# The Interface between a Nanobody and 4-Carboxymuconolactone Decarboxylase

## The starting design and its site

The target is a 4-carboxymuconolactone decarboxylase from Bacteroidota, possibly one domain of a longer protein. Enzymes of this family take part in the bacterial breakdown of aromatic compounds. The binder is a nanobody, a single antibody domain that reaches its target mainly through three loops, CDR1, CDR2 and CDR3. Residues are numbered sequentially along each chain as shown, not by an antibody scheme.

Target sequence: MKETFGEQIDEMRKNAPDDQKHIQDYLASNCFGDYYTRNGLDMKTRELLTYSMLISMGGTDSQVRGHIQGNLNVGNNRETLIGITTQLLPYIGYPRTLNALACLNEVLPEK

Starting design: DVQLQASGGGSVQAGGSLRLSCVASQNLSGMFNLGWYRQVPGSQRERVALINQDEAYYAGSVEGRFTISRDNAKNSIYLQMNNLKPEDSAVYYCRAVDYNGYWGQGTQVTVSS

Backbone model:
């Protein structure tokens, strides 16, 4: 987990107000510690899955941008993320799809 | 919130060079990417150059002529613009992206024939 988001996790906690730091601690231990270290899915697959879930939820742009970068860090590429976003279009609709593409273009633009 | 201050614009004749600078109010080392965009009146902003931790990316119209760079110690982003053409005239904006997106104020570049 730290190899994917290590410094970013530390910065998020450092910058959080004191009365919100427990949320960052839960994030570090639950999401990044427990889920990302389980066997059965490799890190590349986990990041693709997380991206897919976040773009489907709505209201998640900060997390979407973070996980687009996370996908890059584990070796996934723009072509794969476009493919996943396209596959989800019939299920999540145009607004969420176009929003996901906007976030993707901000973090990992076309060459 | 990250404040970005762009500077270095001006007027130059075609074939000339300019170097744009952008200074951030805080450390840029945690940014996913940093970039330069430009806008002519009546058009949308277009990406000119972008740099992440691994690579620089350029619009086809500027590739080979422009170079983006960063200096994390100075919280700064640069755009070296060489062999300038009249079609490069625009307001240039710097941008930084992490979980959010931040824009600098623009700096005008004018290239005369």
């Amino acid at each position: 987990m730290k190899e994917t988001f290590g410094e970013q996790i530390d910065e998020m906690r450092k910058n959080a107000p004191d009365d919100q730091k427990h949320i960052q601690d839960y994030l570090a231990s639950n999401c990044f510690g427990d889920y990302y270290t389980r066997n059965g899915l490799d890190m590349k697959t986990r990041e693709l899955l997380t991206y897919s879930m976040l773009i489907s939820m709505g209201g998640t742009d900060s997390q979407v941008r973070g996980h687009i970068q996370g996908n890059l860090n584990v070796g996934n590429n723009r072509e794969t993320l476009i493919g996943i976003t396209t596959q989800l279009l019939p299920y999540i609709g145009y607004p969420r799809t176009l929003n996901a593409l906007a976030c993707l273009n901000e973090v990992l633009p076309e060459k | 919130d990250v404040q970005l201050q762009a500077s270095g614009g001006g007027s130059v004749q075609a074939g000339g060079s300019l170097r744009l600078s952008c200074v951030a109010s805080q450390n840029l080392s945690g940014m996913f990417n940093l970039g330069w965009y430009r806008q002519v009146p009546g058009s949308q902003r277009e990406r000119v150059a972008l740099i992440n931790q691994d690579e620089a990316y350029y619009a086809g119209s500027v590739e080979g002529r422009f170079t983006i760079s960063r200096d994390n110690a100075k919280n700064s982003i640069y755009l070296q613009m060489n062999n300038l053409k009249p079609e490069d005239s625009a307001v240039y904006y710097c941008r930084a992206v992490d979980y959010n997106g931040y824009w600098g104020q623009g700096t005008q570049v004018t290239v005369s024939s």

Everything below, structures and outcomes alike, is computed; no binding has been measured in the laboratory.

The starting design sits on a surface built from target helices and the chain's C-terminal end. In CDR1, Phe32 lies against the target's Arg65, Gly66, Gln69 and Val107, while the side chain of Asn33 hydrogen-bonds to the backbone of Glu106 and Val107. Leu50 in CDR2 and the framework residue Arg47 rest on Pro109. Further along CDR2, Glu55 forms a salt bridge with Lys111, which Tyr57 also covers. In CDR3, Arg95 pairs with Glu106, and Tyr99 packs against Met12, Ser62 and Gly66 while its backbone hydrogen-bonds to Ser62 and Arg65. This design is the first reference. Each later design is compared with the reference of the moment and replaces it only if it ranks better.

## CDR1 and CDR2 on the helix and the C-terminal end

The first design carries F32L. Phe32 is the binder's aromatic contact with Arg65, Gly66, Gln69 and Val107, and leucine is also hydrophobic but smaller and not aromatic. The design ranks far worse, and the reference stays as it was. The model no longer places the binder reliably, so leucine's own contacts cannot be read. The likely reason is the loss of the broad aromatic face.

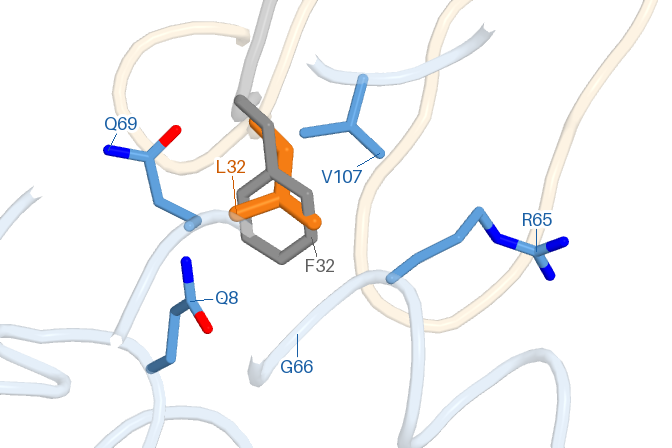
Close-up of F32L, with the old side chain in gray, the new one in orange and the target's Gln8, Arg65, Gly66, Gln69 and Val107 in blue. In every panel, a dashed line is a polar contact in that particular model; the text follows the consensus of the predictions, so the two can differ.

The next design combines N33P/E55I/Y57F. These changes remove a side chain that hydrogen-bonds to the backbone of Glu106 and Val107, the acidic partner of Lys111, and the hydroxyl of a tyrosine lying on that same lysine. Predicted binding is weaker, and the reference is kept. No dependable placement emerges. Proline and isoleucine cannot replace the polar and charged interactions they displace, which probably matters, but this design alone does not divide the loss among its changes.

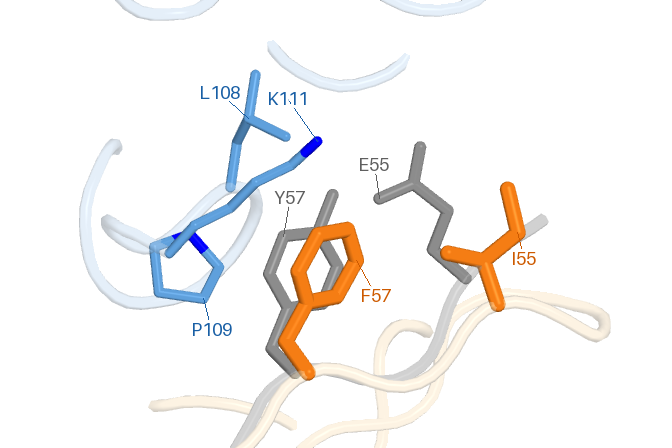
Close-up of E55I and Y57F, laid onto the earlier design's pose, with the target's Leu108, Pro109 and Lys111.

Y57F is then made by itself, again on the starting design. Only the hydroxyl goes; the aromatic ring that covers Lys111 remains. Predicted binding is essentially unchanged, and the reference is not replaced. Phe57 still lies on Lys111 and also meets Pro109, which suggests that the ring supplies most of what this position offers. The loss in the preceding design therefore more likely stems from N33P, E55I or their combination.

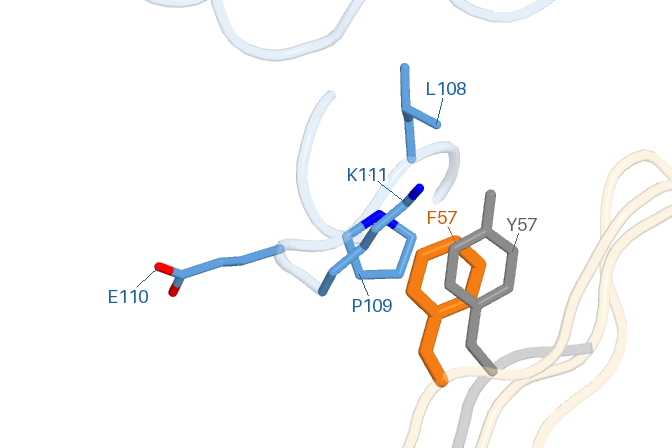
Close-up of Y57F with the target's Leu108, Pro109, Glu110 and Lys111.

## CDR3 over Ser62 and Arg65

The next design changes the tip of CDR3 with D98S/Y99W/N100D. In the reference, Asp98 makes only slight contact with Arg65, Tyr99 packs on Met12, Ser62 and Gly66, and Asn100 lightly meets Ser62 and Arg65. Predicted affinity rises, so all three changes are carried forward in a new reference. Trp99 now packs on Ser62, Gln63 and Gly66 and hydrogen-bonds to Gln8, while its backbone keeps the bonds to Ser62 and Arg65. Asp100 hydrogen-bonds to Ser62 and forms a salt bridge with Arg65. A larger aromatic side chain and a negative charge facing a positive one plausibly explain the gain, though their shares are not separated.

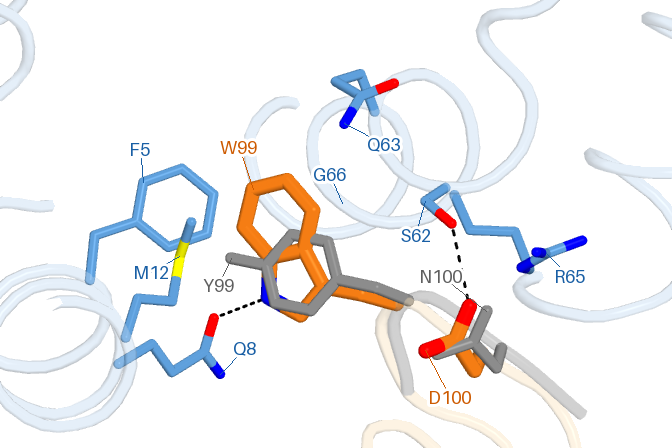
Close-up of Y99W and N100D with the target's Phe5, Gln8, Met12, Ser62, Gln63, Arg65 and Gly66.

On this new reference, G30A/V97K alters two residues with marginal roles: Gly30 in CDR1 only grazes Gln8, and Val97 in CDR3 only grazes Arg65, Glu106 and Val107. The design ranks far worse and is not carried forward. The binder's position becomes uncertain. Lysine brings a positive charge near Arg65, a possible source of repulsion, but Glu106 is also nearby, and the slight contacts of the old residues do not explain so large a fall.

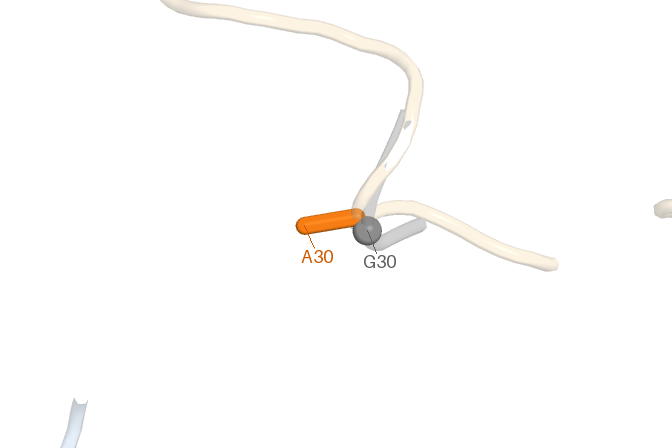
Close-up of G30A, laid onto the earlier design's pose, where no target residue is close enough to be drawn.

## CDR1 and CDR3 around Arg65 and Glu106

F32P/D100A acts on both sides of Arg65. Phe32 packs on that residue along with Gly66, Gln69 and Val107, while Asp100 holds it by a salt bridge and hydrogen-bonds to Ser62. Predicted binding is far weaker, and the reference remains. With no trustworthy pose, the new contacts stay unknown. Proline lacks the aromatic ring and alanine lacks the charge, so either change could contribute.

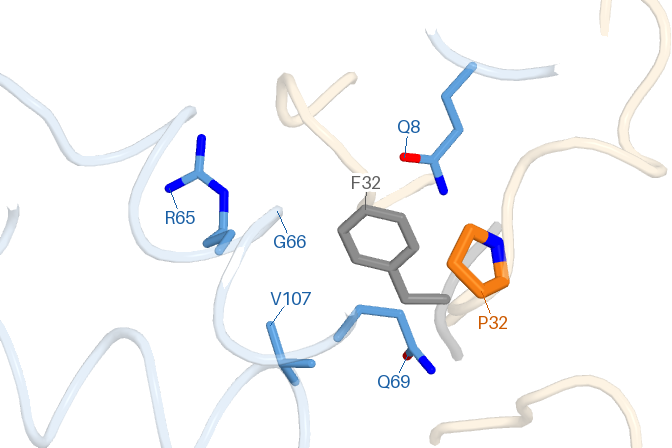
Close-up of F32P with the target's Gln8, Arg65, Gly66, Gln69 and Val107.

F32L returns in the next design, F32L/Y57H/S98D. Besides the Phe32 contacts, it alters Tyr57, which now packs on Pro109 and Lys111, and restores the original aspartate at position 98, where Ser98 only skims Arg65. Predicted affinity falls sharply, and none of the changes is kept. Again the model finds no stable arrangement. Losing the aromatic ring at position 32 is a likely contributor, in keeping with F32L alone on the starting design, but the other changes may add to it.

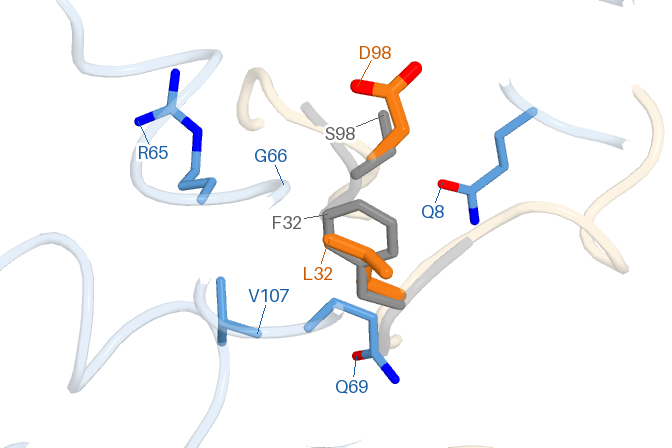
Close-up of F32L and S98D, laid onto the earlier design's pose, with the target's Gln8, Arg65, Gly66, Gln69 and Val107.

N33D/R95W moves to the neighborhood of Glu106. Asn33 hydrogen-bonds to the backbone there and at Val107, and Arg95 forms a salt bridge with the glutamate's side chain. The design ranks far worse, leaving the reference in place. Its pose is not reliable enough to show replacement contacts. The pair puts a negative charge near Glu106 and removes a positive one, so unfavorable electrostatics offer a reasonable explanation.

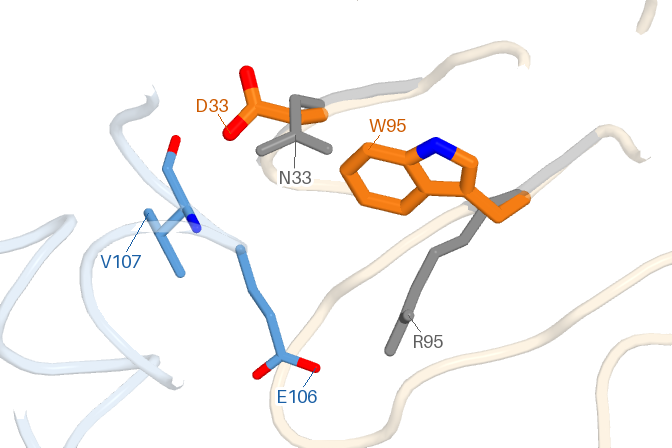
Close-up of N33D and R95W, laid onto the earlier design's pose, with the target's Glu106 and Val107.

N33H/V97L keeps a polar side chain at position 33 and a hydrophobic one at position 97. The old residues are the Asn33 that bonds to the backbone of Glu106 and Val107, and the Val97 that lightly meets Arg65, Glu106 and Val107. Predicted binding is greatly reduced, and the reference does not change. The binder is not placed with confidence. Both new side chains are larger than the old ones, so crowding is possible, but the contacts do not settle the cause.

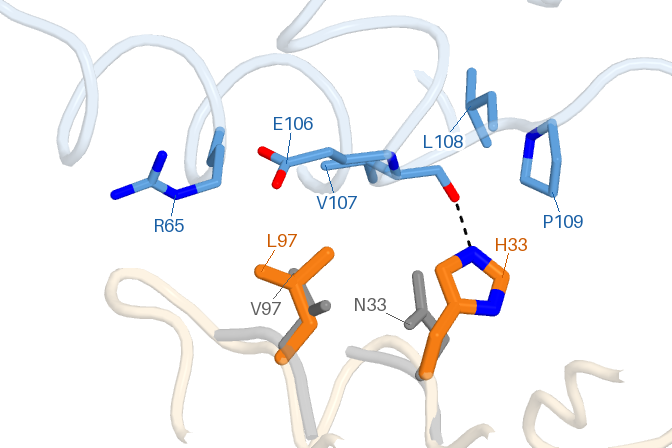
Close-up of N33H and V97L with the target's Arg65, Glu106, Val107, Leu108 and Pro109.

## CDR1 and CDR2 beside Val107

M31F replaces a CDR1 residue that has no lasting contact with the target. Predicted binding stays about the same, and Met31 is retained. Phe31 makes no steady contact either, which fits the flat result: a larger aromatic group has little to offer where it does not meet the target.

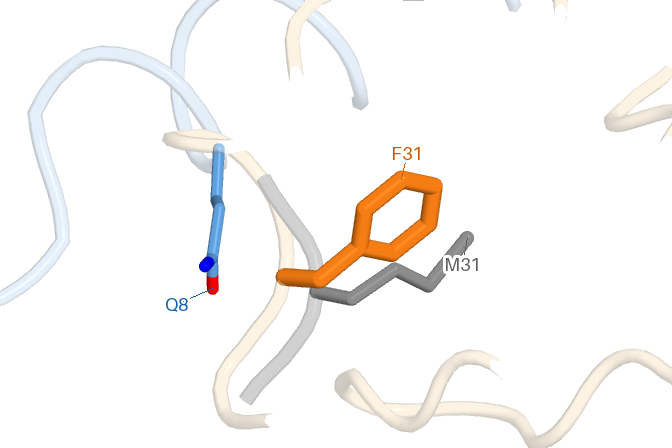
Close-up of M31F with the target's Gln8.

The following design joins N33A/N52R. Asn33 still hydrogen-bonds to the backbone of Glu106 and Val107, whereas Asn52 in CDR2 has no steady contact. Predicted affinity rises by a large margin, and both changes pass into the new reference. Ala33 packs on Val107. Arg52 hydrogen-bonds to Gln69 and to the backbone of Val107, and it also packs on Leu108. The rearrangement has costs: Asp100 loses its salt bridge with Arg65, and Arg95 comes near that like-charged residue. The longer, polar Arg52 probably more than compensates, but the pair leaves the separate effect of N33A unknown.

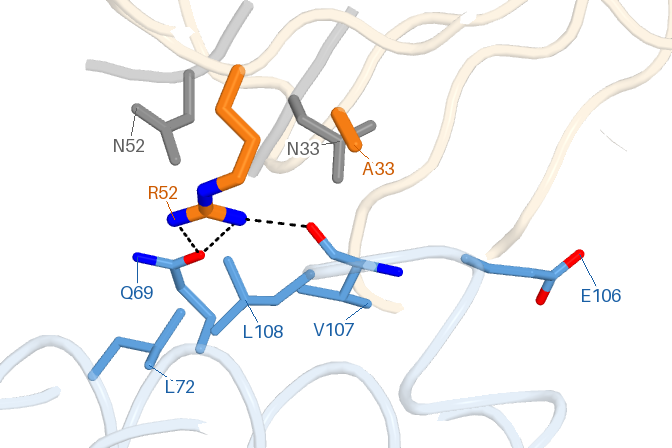
Close-up of N33A and N52R with the target's Gln69, Leu72, Glu106, Val107 and Leu108.

## CDR3 beside Arg65

G101T is a single change in CDR3, where Gly101 has only slight contact with Arg65. The design ranks better and becomes the reference, with Thr101 carried forward. Threonine packs on Arg65, probably because it has a side chain to offer where glycine has none. Elsewhere, Arg47 now packs on Asn105, and Arg95 and Val97 pack on Glu106.

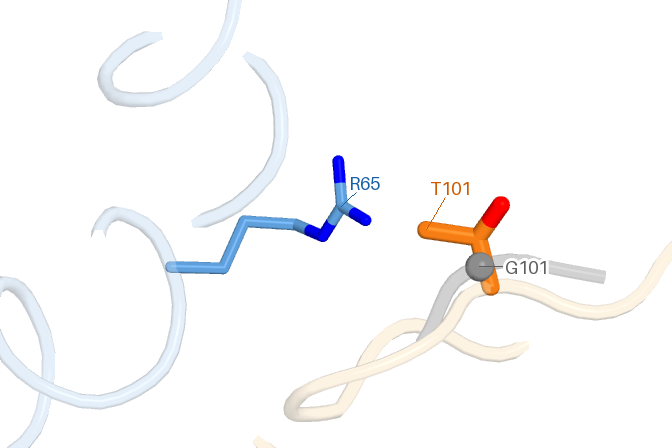
Close-up of G101T with the target's Arg65.

## The three loops across the site

F32W/L50K/W99H changes one residue in each loop. Phe32 keeps its familiar contacts, Leu50 packs on Pro109, and Trp99 now reaches Phe5, Gln8, Gln63, Gly66 and His67, with a hydrogen bond to Gln8 and backbone bonds to Ser62 and Arg65. Predicted binding is much weaker, and the reference stands. The model offers no dependable pose. Lysine gives up the hydrophobic character of Leu50, and histidine is smaller than tryptophan; either may matter, as may the bulkier ring at position 32.

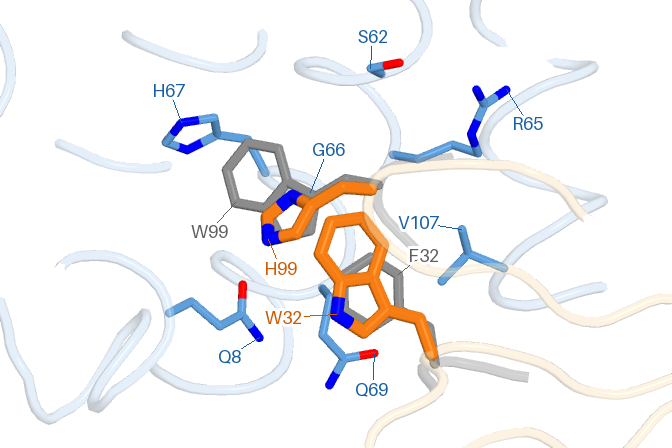
Close-up of F32W and W99H, laid onto the earlier design's pose, with the target's Gln8, Ser62, Arg65, Gly66, His67, Gln69 and Val107.

F32L is now tested alone on the current reference, whose Phe32 still covers Arg65, Gly66, Gln69 and Val107. The design ranks worse, and phenylalanine stays. This time the pose can be read: Leu32 keeps Gln69 and Val107 but no longer packs on Arg65 or Gly66. Nearby, Tyr57 loses Leu108, Val97 loses Glu106, and Trp99 loses its packing on Gln8, though it gains Ser62. The backbone of Ala56 also gains a hydrogen bond to Lys111. Leucine's smaller, non-aromatic side chain probably covers too little of the helix.

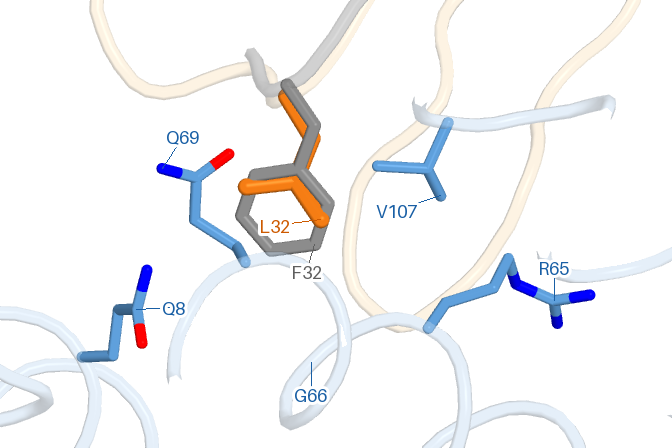
Close-up of F32L on the later reference, with the target's Gln8, Arg65, Gly66, Gln69 and Val107.

F32N/E55R/D100E combines a polar replacement for Phe32 with changes at two acidic positions. Glu55 packs on Lys111 and forms a salt bridge with it; Asp100 hydrogen-bonds to Ser62. Predicted affinity drops steeply, and no change is adopted. No new contact can be assigned with confidence. Asparagine lacks the aromatic surface, and Arg55 would set like charges together at Lys111, so both are plausible sources of the loss.

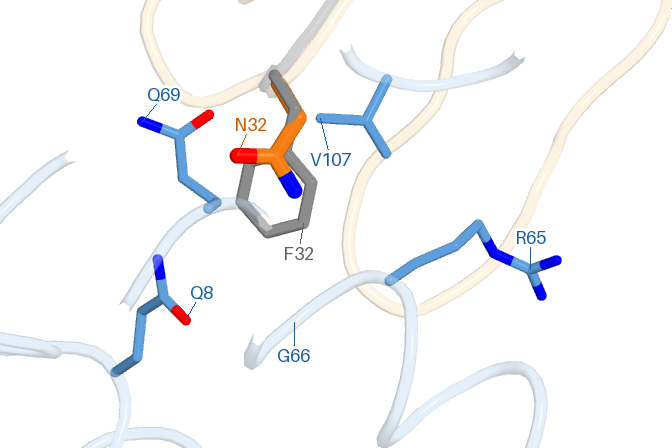
Close-up of F32N, laid onto the earlier design's pose, with the target's Gln8, Arg65, Gly66, Gln69 and Val107.

F32R/Y57F places a charged side chain where Phe32 packs and removes the hydroxyl from Tyr57, which now touches Leu108, Pro109 and Lys111. The design ranks far worse and leaves the reference intact. Its placement is uncertain. Since Y57F alone makes little difference on the starting design, F32R is the likelier cause: it replaces an aromatic ring with a positive charge close to Arg65.

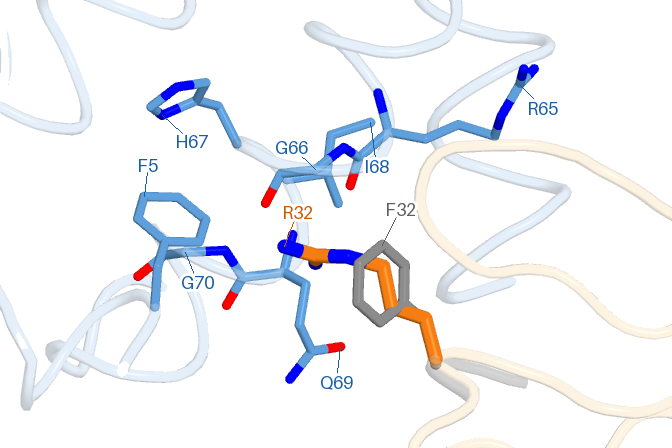
Close-up of F32R, laid onto the earlier design's pose, with the target's Phe5, Arg65, Gly66, His67, Ile68, Gln69 and Gly70.

W99T/D100Q returns to the tip of CDR3. Trp99 spans Phe5, Gln8, Gln63, Gly66 and His67 and holds its hydrogen bonds, while Asp100 bonds to Ser62. Predicted binding is reduced, and both original residues remain. Thr99 packs only on Ser62 and keeps just the backbone bond to Arg65; Gln100 has slight contact with Ser62 and Arg65. The small threonine probably cannot cover the surface that tryptophan does, although D100Q may share in the loss.

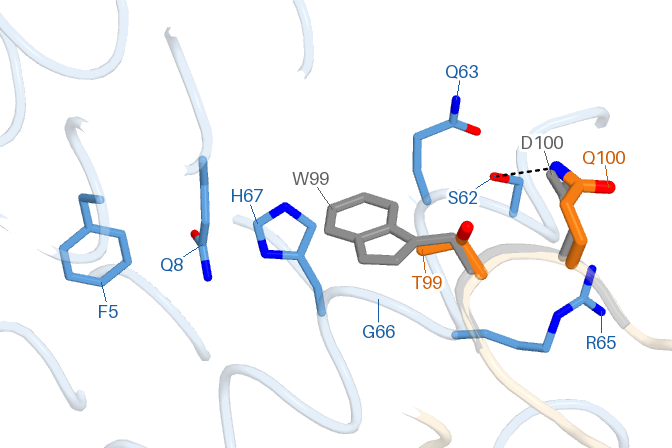
Close-up of W99T and D100Q with the target's Phe5, Gln8, Ser62, Gln63, Arg65, Gly66 and His67.

## The final complex

The best-ranked design is the reference that gained G101T. Relative to the start, it carries N33A/N52R/D98S/Y99W/N100D/G101T, and its predicted affinity is far higher.

Final design: DVQLQASGGGSVQAGGSLRLSCVASQNLSGMFALGWYRQVPGSQRERVALIRQDEAYYAGSVEGRFTISRDNAKNSIYLQMNNLKPEDSAVYYCRAVSWDTYWGQGTQVTVSS

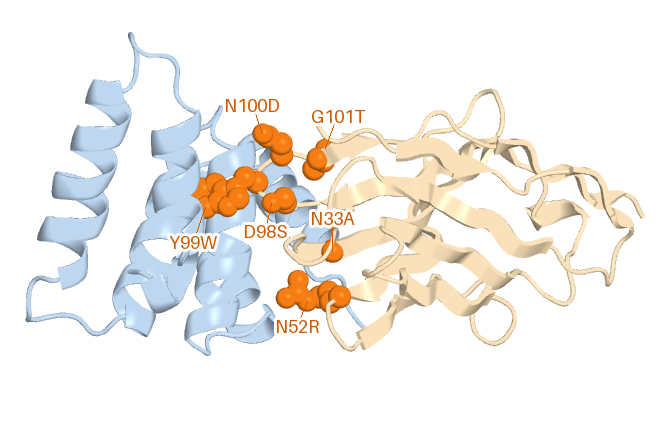
The whole final complex, with the target in pale blue, the binder in pale orange and the side chains that differ from the start shown as orange spheres.

## What this target wants from a binder

The predictions favor a broad aromatic side chain in CDR1 against Arg65, Gly66, Gln69 and Val107. Phe32 fills that role, and F32L ranks worse alone on both references where it is tried. Proline, tryptophan, asparagine and arginine appear only in weaker combinations, so their individual penalties remain uncertain.

At the tip of CDR3, a large aromatic residue at position 99 is favored to span Phe5, Gln8, Gln63, Gly66 and His67. Asp100 beside Ser62 also belongs to the best design, but its separate value is unproven. Thr101 has clearer support, because G101T improves the prediction by itself.

Near Val107, the favored pairing is a small residue at position 33 with a long, polar, positively charged one at position 52. Only the pair is supported, not either part alone. Toward the C-terminal end, the model keeps hydrophobic Leu50 on Pro109, acidic Glu55 opposite Lys111 and an aromatic ring at position 57, whose hydroxyl appears dispensable on the starting design. Arg95 similarly suits Glu106.

The patterns to avoid are a shrunken aromatic contact at position 32 and, more tentatively, like charges facing Arg65, Glu106 or Lys111. Val97 also seems best left alone, though both of its replacements come with other changes. Position 31, which lacks steady contact, offers little to gain from added bulk.